How can a small helical protein grip a surface where greasy side chains, exposed backbone and charged groups lie side by side? Covering the greasy parts is favorable, but polar groups that lose their water need new partners. This site, on a DUF769 domain-containing protein from Enterobacterales, spreads that problem across strands, loops and helices.

Target sequence: KAYDELNITKTLNIQPVAGFIKGETAAGTGLSTKTADYVREIHKVNTSQLVKLFDKSQPDGNINIFGKSIAQVLGDGGSNRKGTTKVFASEALNEKDIYNYAQSLTGGIPLIEVRNAKGVVYYAKYDGKIINLRNYSTSAQESKARWTIDIIGNKDINKVSNLSDNKFEIKFR

Starting binder, a 76-residue minibinder with three helices: MKLSAKKYYEGFKDLIRKFAAELGLSPEKLYSHVQNIAQIIIQLMEEEGIAEGDLEVTEEGIINLIKQAAEEVKNE

Folding the sequences together gives this model.
């Protein structure tokens, strides 16, 4: 039967937004060229910082999120210094900043929200790389993370980390 | 969990056809990428043990899903 389809489609009382589609194909950013340039620059800066967090020669670096410098958690439940997971002492960082940081990593591709009773994920793929922000983690008891960003398929991280893993994680307490 | 991307597509195939027509893309390729993206999201949710029950996607989320699939078709 179509009960699951009804949950998905009950919001399909929309037409494709012709103006949005034409705006995307005609100019992509016809509303503001300065806004598009800003989005592109923030994406470059934040992605470069993200890659450097996993540099094996400097494994303990802070993350800068919209002007706030946040240290890694070291020790039990914290970062794997030369591994695939970094945990940040971000208890004071509001959730909107975490979401906006994840969105900044996607080259302007909007995150896709998928939710159920247990949690939410926000997914995007840009330039072959997946960014997946989630508020649920099998390791939440140990890491104490409120949110996790999965970074999947970023070969630049493999280069600086000397690891072959396809997925890297940053976790926010 | 045994959720499938087909459920997402069966619910909005007319929307996919409209997007494909307006963007000049193959509706079959767009559908295939929509299905693939949904499967990946479900897999990621399964890895964390939350891919159970009905999944909710907002109207904006469905549009973003189709737009992302369109970008993947363009980049083939």
């Amino acid at each position: 039967k179509a009960y699951d389809e009804l949950n998905i489609t009950k919001t399909l009382n929309i037409q494709p937004v012709a103006g949005f589609i034409k705006g995307e194909t005609a100019a992509g950013t016809g509303l503001s060229t300065k806004t598009a340039d800003y989005v592109r620059e923030i994406h470059k800066v934040n992605t470069s910082q993200l890659v450097k967090l996993f540099d094996k020669s400097q494994p303990d670096g802070n993350i800068n999120i919209f002007g706030k410098s946040i240290a890694q958690v070291l020790g039990d439940g914290g970062s794997n210094r030369k591994g695939t997971t970094k945990v940040f002492a971000s208890e004071a960082l509001n959730e909107k900043d975490i979401y906006n940081y994840a969105q900044s990593l996607t080259g302007g591709i909007p995150l896709i929200e998928v939710r159920n009773a247990k949690g939410v994920v926000y997914y995007a793929k840009y330039d072959g790389k997946i960014i997946n922000l989630r508020n649920y983690s099998t390791s939440a008891q140990e890491s104490k993370a409120r949110w996790t960003i999965d970074i999947i398929g970023n070969k630049d991280i493999n280069k600086v980390s000397n690891l072959s893993d396809n997925k890297f994680e940053i976790k926010f307490r | 969990m045994k959720l499938s991307a087909k459920k997402y597509y069966e619910g909005f195939k007319d929307l996919i056809r409209k997007f494909a027509a307006e963007l000049g893309l193959s509706p079959e390729k767009l559908y295939s990428h929509v299905q693939n993206i949904a499967q990946i999201i479900i897999q990621l949710m399964e890895e964390e043990g939350i891919a159970e029950g009905d999944l909710e996607v907002t109207e904006e989320g469905i549009i973003n899903l189709i737009k992302q699939a369109a970008e993947e078709v363009k980049n083939e």

All structures and binding effects here are computed, not measured, and may be mistaken. Substitutions always refer to the binder, and each design is built from the best design so far and compared with it.

What happens with L44A + N64Q?

Prediction: The modelled interaction gets weaker, so neither is kept. In helix 2, L44 lies against target Y123, N132 and I152, whereas alanine only grazes N132. In helix 3, Q64 still touches target P110 and adds I112, but loses asparagine's hydrogen bond to the L111 backbone. Either loss could matter, and the binder also shifts.

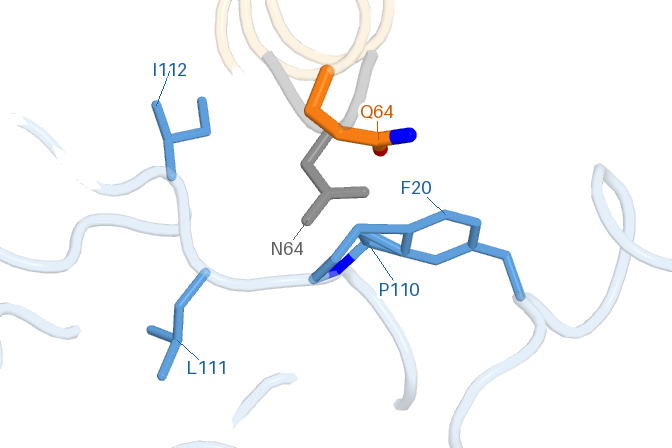
N64Q beside target F20, P110, L111 and I112, with the old side chain gray, the new one orange and target residues blue. Each close-up shows one of several predicted models, with close polar atoms joined by dashes; the text goes by what most predictions agree on, which may be fewer bonds.

How does G11F + Q68V fare?

Prediction: It comes out far behind and is dropped, with no reliable binding arrangement. Q68, in helix 3, had rested on target I109, I112 and A124 while hydrogen-bonding to the K125 backbone, a bond valine's side chain cannot make. Phenylalanine also adds bulk in helix 1, where G11 just brushed target E5, so the blame cannot be assigned.

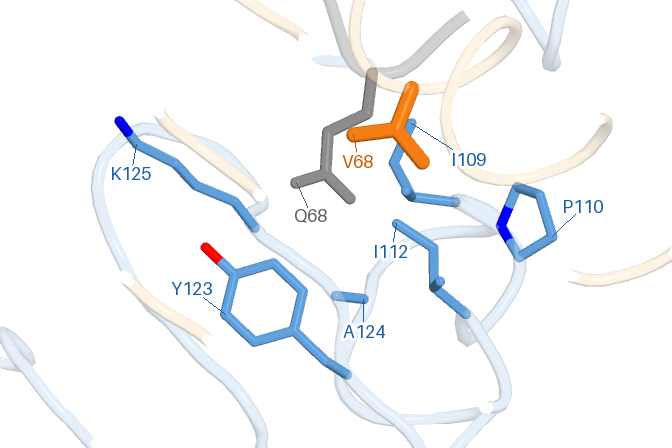
Q68V with target I109, I112, A124 and K125.

What does Y8V + E56A do?

Prediction: The design holds about level and is not adopted. Position 8, in helix 1, has no lasting contact before or after. Loop position 56 keeps its backbone-to-backbone hydrogen bond with target R115, which needs no particular side chain.

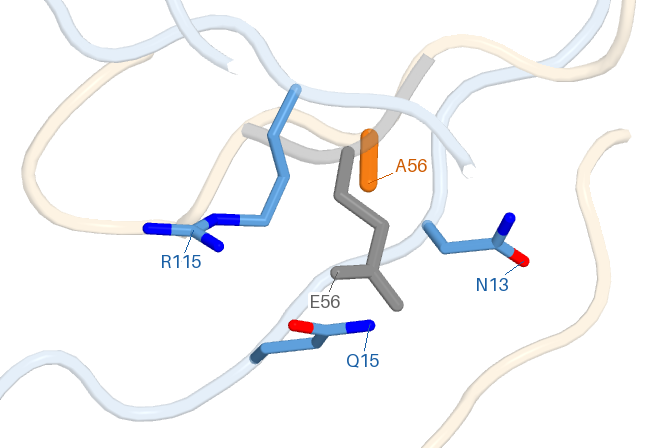
E56A near target R115, with the old binder superimposed on the new pose.

Where does I41F + E56D land?

Prediction: Behind, so both are discarded. D56 preserves the backbone bond to target R115. In helix 2, F41 adds target V121 to isoleucine's contacts with V114 and Y123, but the binder moves, and its I40 and L44 both leave Y123. The larger ring may displace its neighbors, although it is not tested alone.

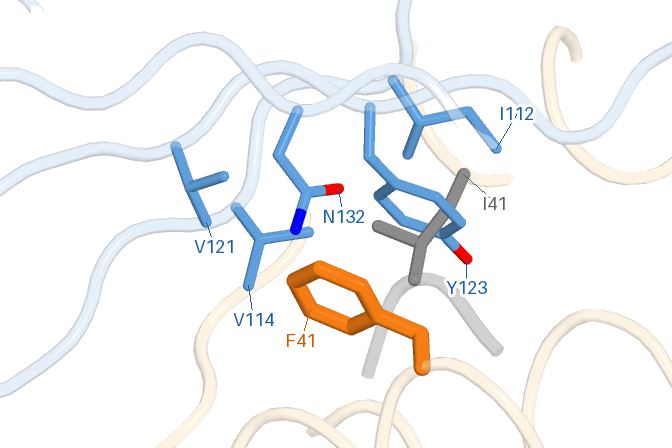
I41F with target V114, V121 and Y123.

What follows from E71D + E72M?

Prediction: The modelled interaction is essentially unchanged, and the starting design stays. Both sit at the fringe in helix 3: position 71 skims target I109 either way, and M72 loses a faint touch on K125. As the binder shifts, its E52 loses a salt bridge to target K118, suggesting that this pair is dispensable.

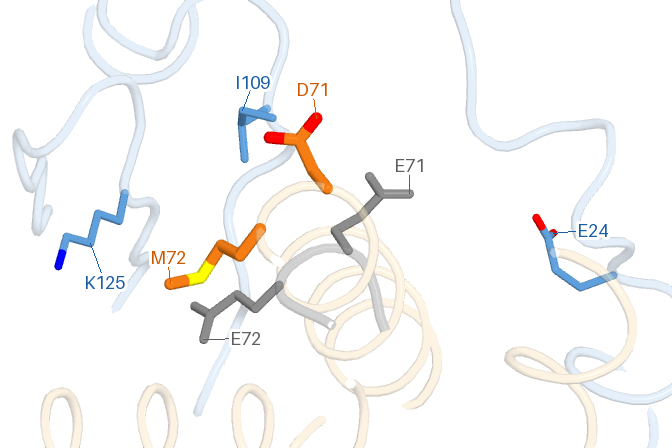
E71D and E72M near target I109 and K125.

How does D14E + L55V compare?

Prediction: This design comes out ahead, and both substitutions carry forward. Position 14, in helix 1, makes no steady contact in either form. In the loop, the smaller V55 keeps target V114 and gives up N116. Elsewhere, binder I41 gains target I112, and binder E48 gains a salt bridge to K167. Valine may let helix 2 settle better, but its contribution is not isolated.

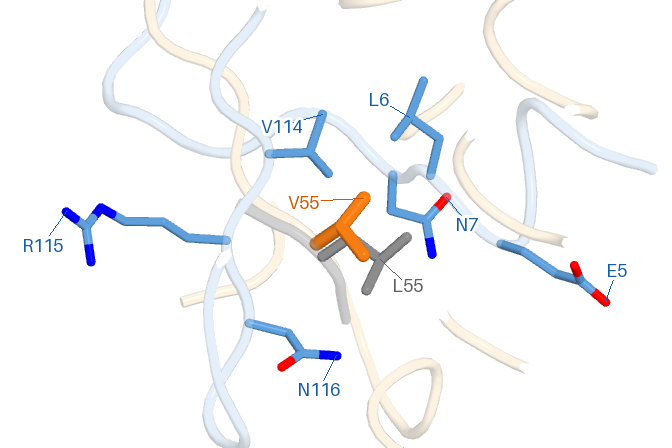
L55V with target V114, R115 and N116.

What is the effect of E47L + G49S?

Prediction: The modelled interaction gets much weaker, and the pair is set aside. E47, in helix 2, loses its salt bridge with target K167, and the uncharged leucine hardly reaches T138. Loop residue S49 only brushes target K118, Y136 and T138, where glycine brushed Y136. Binder L44 also slips off target I152. Losing the charge or glycine's backbone freedom could each be responsible.

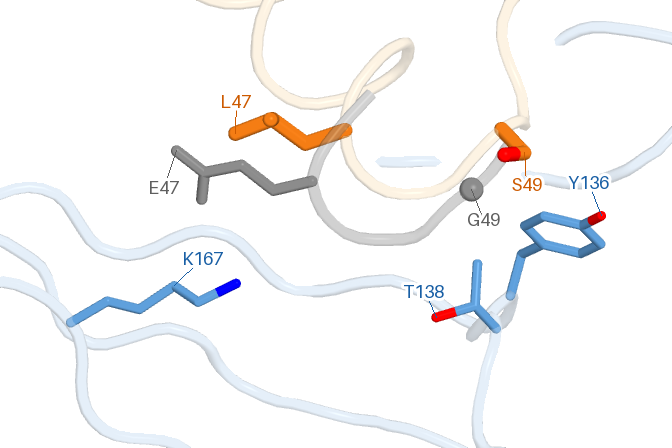
G49S and E47L near target Y136, T138 and K167.

What about L44I + E48R?

Prediction: It falls far behind, without a dependable pose, and is not kept. E48, in helix 2, had lain against target R134 and Y136 and formed salt bridges with R134 and K167. Arginine would bring a positive charge to those positive partners, probably outweighing any attraction to nearby target E169. Isoleucine's earlier branching may also spoil L44's fit against target Y123, N132 and I152.

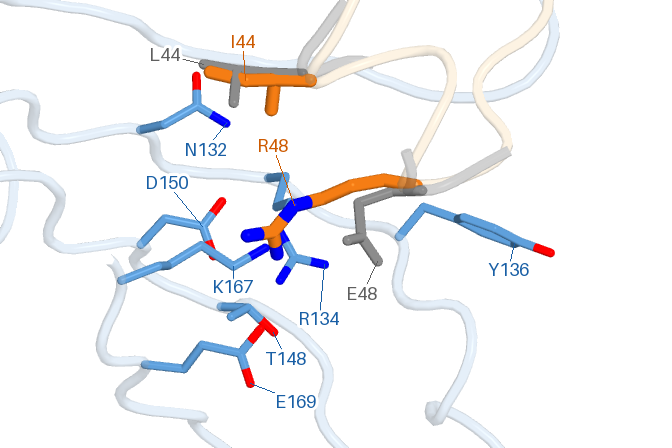
E48R and L44I near target N132, R134 and K167, with the variant superimposed on the earlier pose.

How does V57I + K74L turn out?

Prediction: The modelled interaction gets stronger, making this the best design so far. Loop residue I57 rests on target V114 as valine did, with one more carbon, while position 74 has no regular contact either way. The binder shifts: its N64 gains target I112 and its E71 gains I109, although its I41 leaves V114. Fuller hydrophobic packing is plausible, but the contacts do not settle the cause.

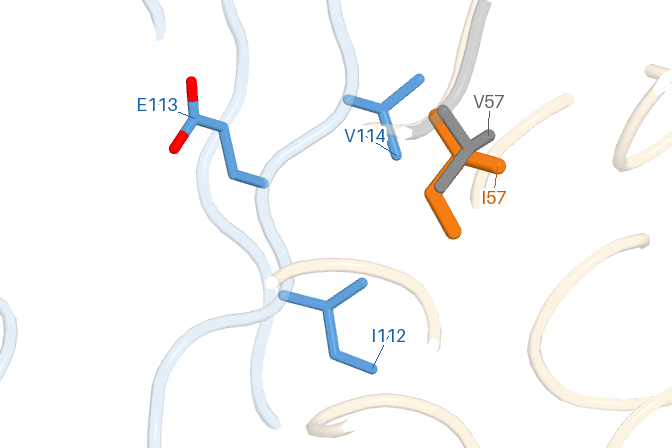
V57I near target I112, E113 and V114, with the old binder superimposed on the new pose.

What comes of L44F + E59D?

Prediction: The design trails by a wide margin and is dropped. F44 retains target N132 but loses Y123 and I152, while D59, in helix 3, picks up target L6 where glutamate had no steady partner. Smaller, differently branched and larger replacements for L44 have all accompanied setbacks. Each came with another substitution, but together they suggest that leucine's shape matters.

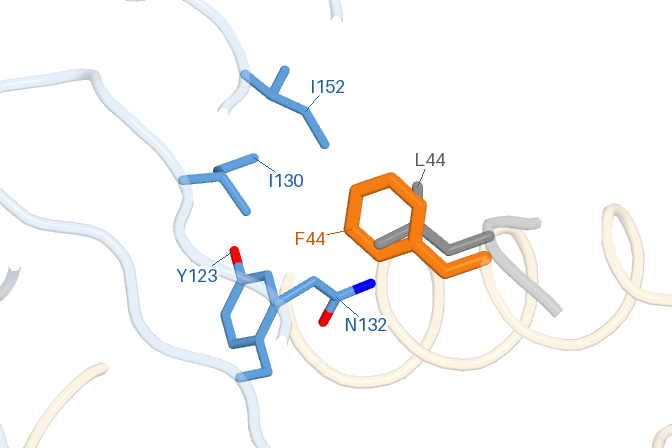
L44F with target Y123, N132 and I152.

Where does Y8Q + K67Y leave the binder?

Prediction: About where it was, so neither is retained. Position 8 again lacks a steady partner before and after. Y67, in helix 3, lays its ring against target F20 and P110, where lysine made no lasting contact. That added packing brings no clear predicted gain in this pair.

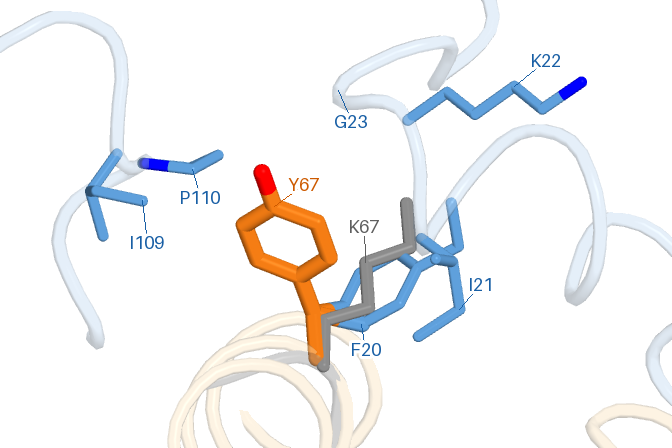
K67Y near target F20 and P110, with the old binder superimposed on the new pose.

What does Y9K + E52L bring?

Prediction: It moves ahead and becomes the best design so far. Neither position 9, in helix 1, nor position 52, in the loop, holds a steady target contact just before or after the change. The binder shifts, and its I62 now meets target I14. Any benefit appears indirect, since the substituted residues' contacts do not explain it.

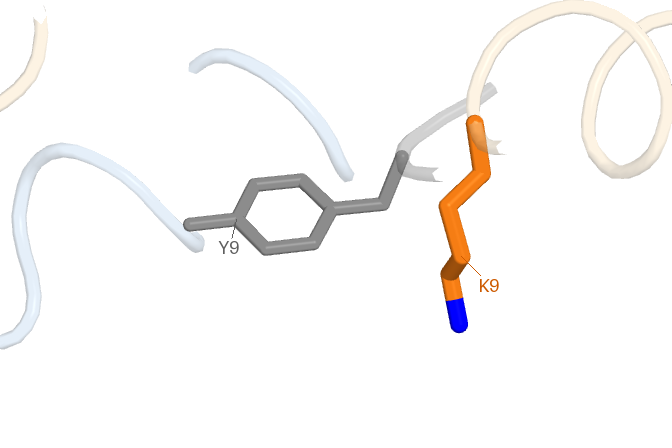
Y9K, with the old binder superimposed on the new pose and no target residue close enough to draw.

How does V55D + E59R perform?

Prediction: It ends up far behind, with no credible pose, and is discarded. V55 had been in light contact with target V114, R115 and N116, and R59 replaces a glutamate that now lay against target I14. Aspartate may be costly to shield from water beside V114, even with R115 nearby, but arginine could also contribute.

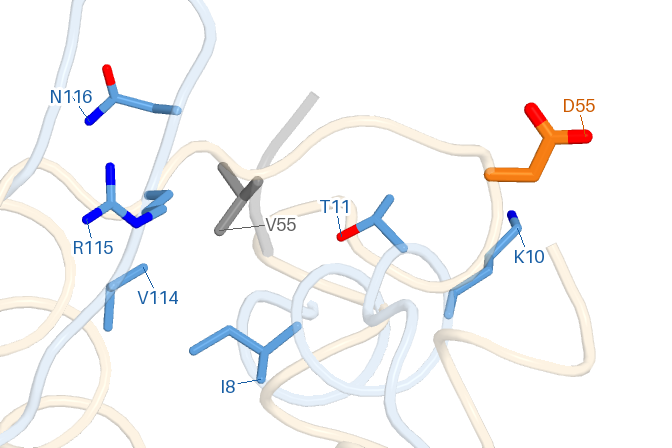
V55D near target V114, R115 and N116, with the variant superimposed on the earlier pose.

What happens with V55I + G61S?

Prediction: The modelled interaction weakens, and neither carries forward. I55 meets target L6 in place of valine's light contacts. In helix 3, S61 presses on target I112 and E113, which glycine only skimmed, and hydrogen-bonds to the E113 backbone. However, binder F19 loses target F20 and binder N64 loses I112. The added bulk may cost more than the new bond returns.

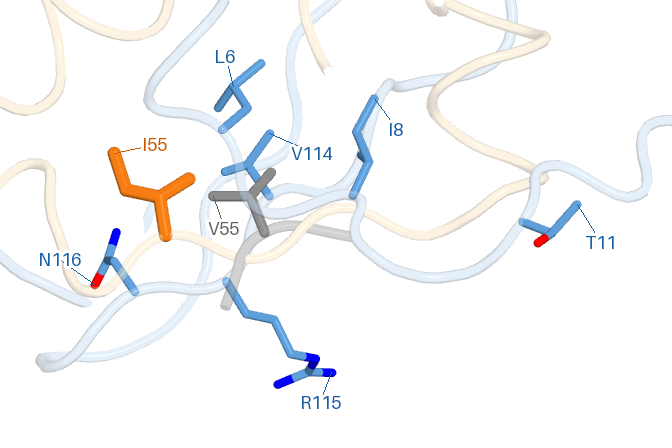
V55I near target L6, V114 and N116.

What is the result of V55D + I57V?

Prediction: The design drops far behind, has no trustworthy pose and is not kept. Returning to V57 trims a side chain that now touches target I8 and V114. Valine there supported binding poses in earlier models, whereas both designs containing D55 lack one. That points to the aspartate, though it never appears alone.

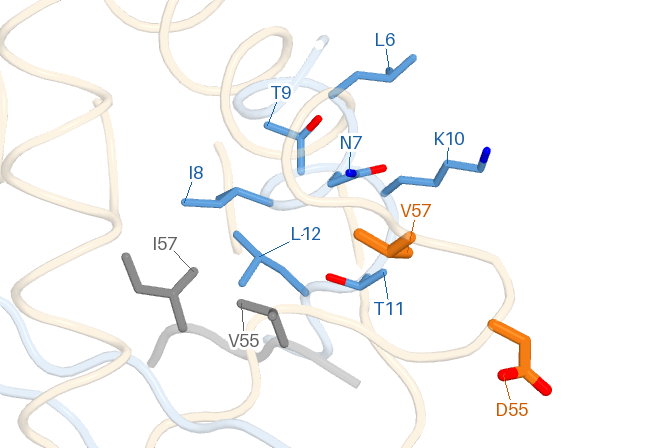
I57V and V55D near target L6, I8 and T11, with the variant superimposed on the earlier pose.

The best design overall combines Y9K + D14E + E52L + L55V + V57I + K74L. It comes out far ahead of the start in the prediction, with a confidently modelled interface.

Final sequence: MKLSAKKYKEGFKELIRKFAAELGLSPEKLYSHVQNIAQIIIQLMEEEGIALGDVEITEEGIINLIKQAAEEVLNE

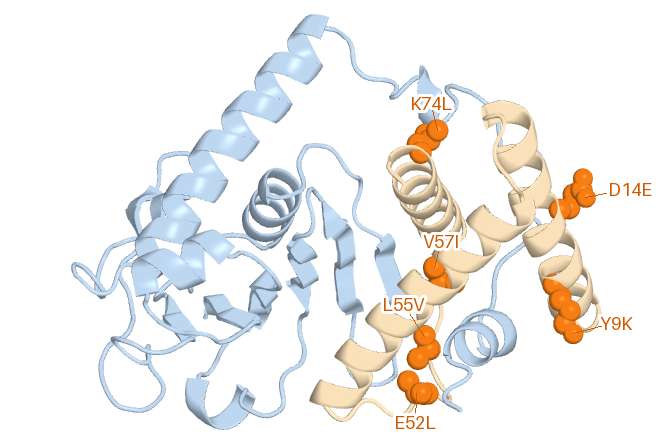
The final complex, with the target pale blue, the binder pale orange and side chains that differ from the start as orange spheres.

The predictions favor well-fitted aliphatic side chains over the target's strands: binder I37, I40, I41 and L44 around target Y123, M45 and I57 on V114, and L65 on I112. Leucine appears best suited to position 44, where it also reaches target N132 and I152, and a small, uncharged valine to position 55.

Around this core, they favor glutamates at binder positions 47 and 48, facing target K167 and R134, and the amides of N64 and Q68, bonded to the backbone of target L111 and K125. Position 56 contributes through its backbone bond to target R115 and tolerates alanine.

Since substitutions come in pairs, the cautions are inferences: avoid aromatic bulk at binder positions 41 and 44, aspartate at 55, and removal or reversal of the charges at 47 and 48. On this target, the predictions favor preserving the existing fit over simply adding contacts.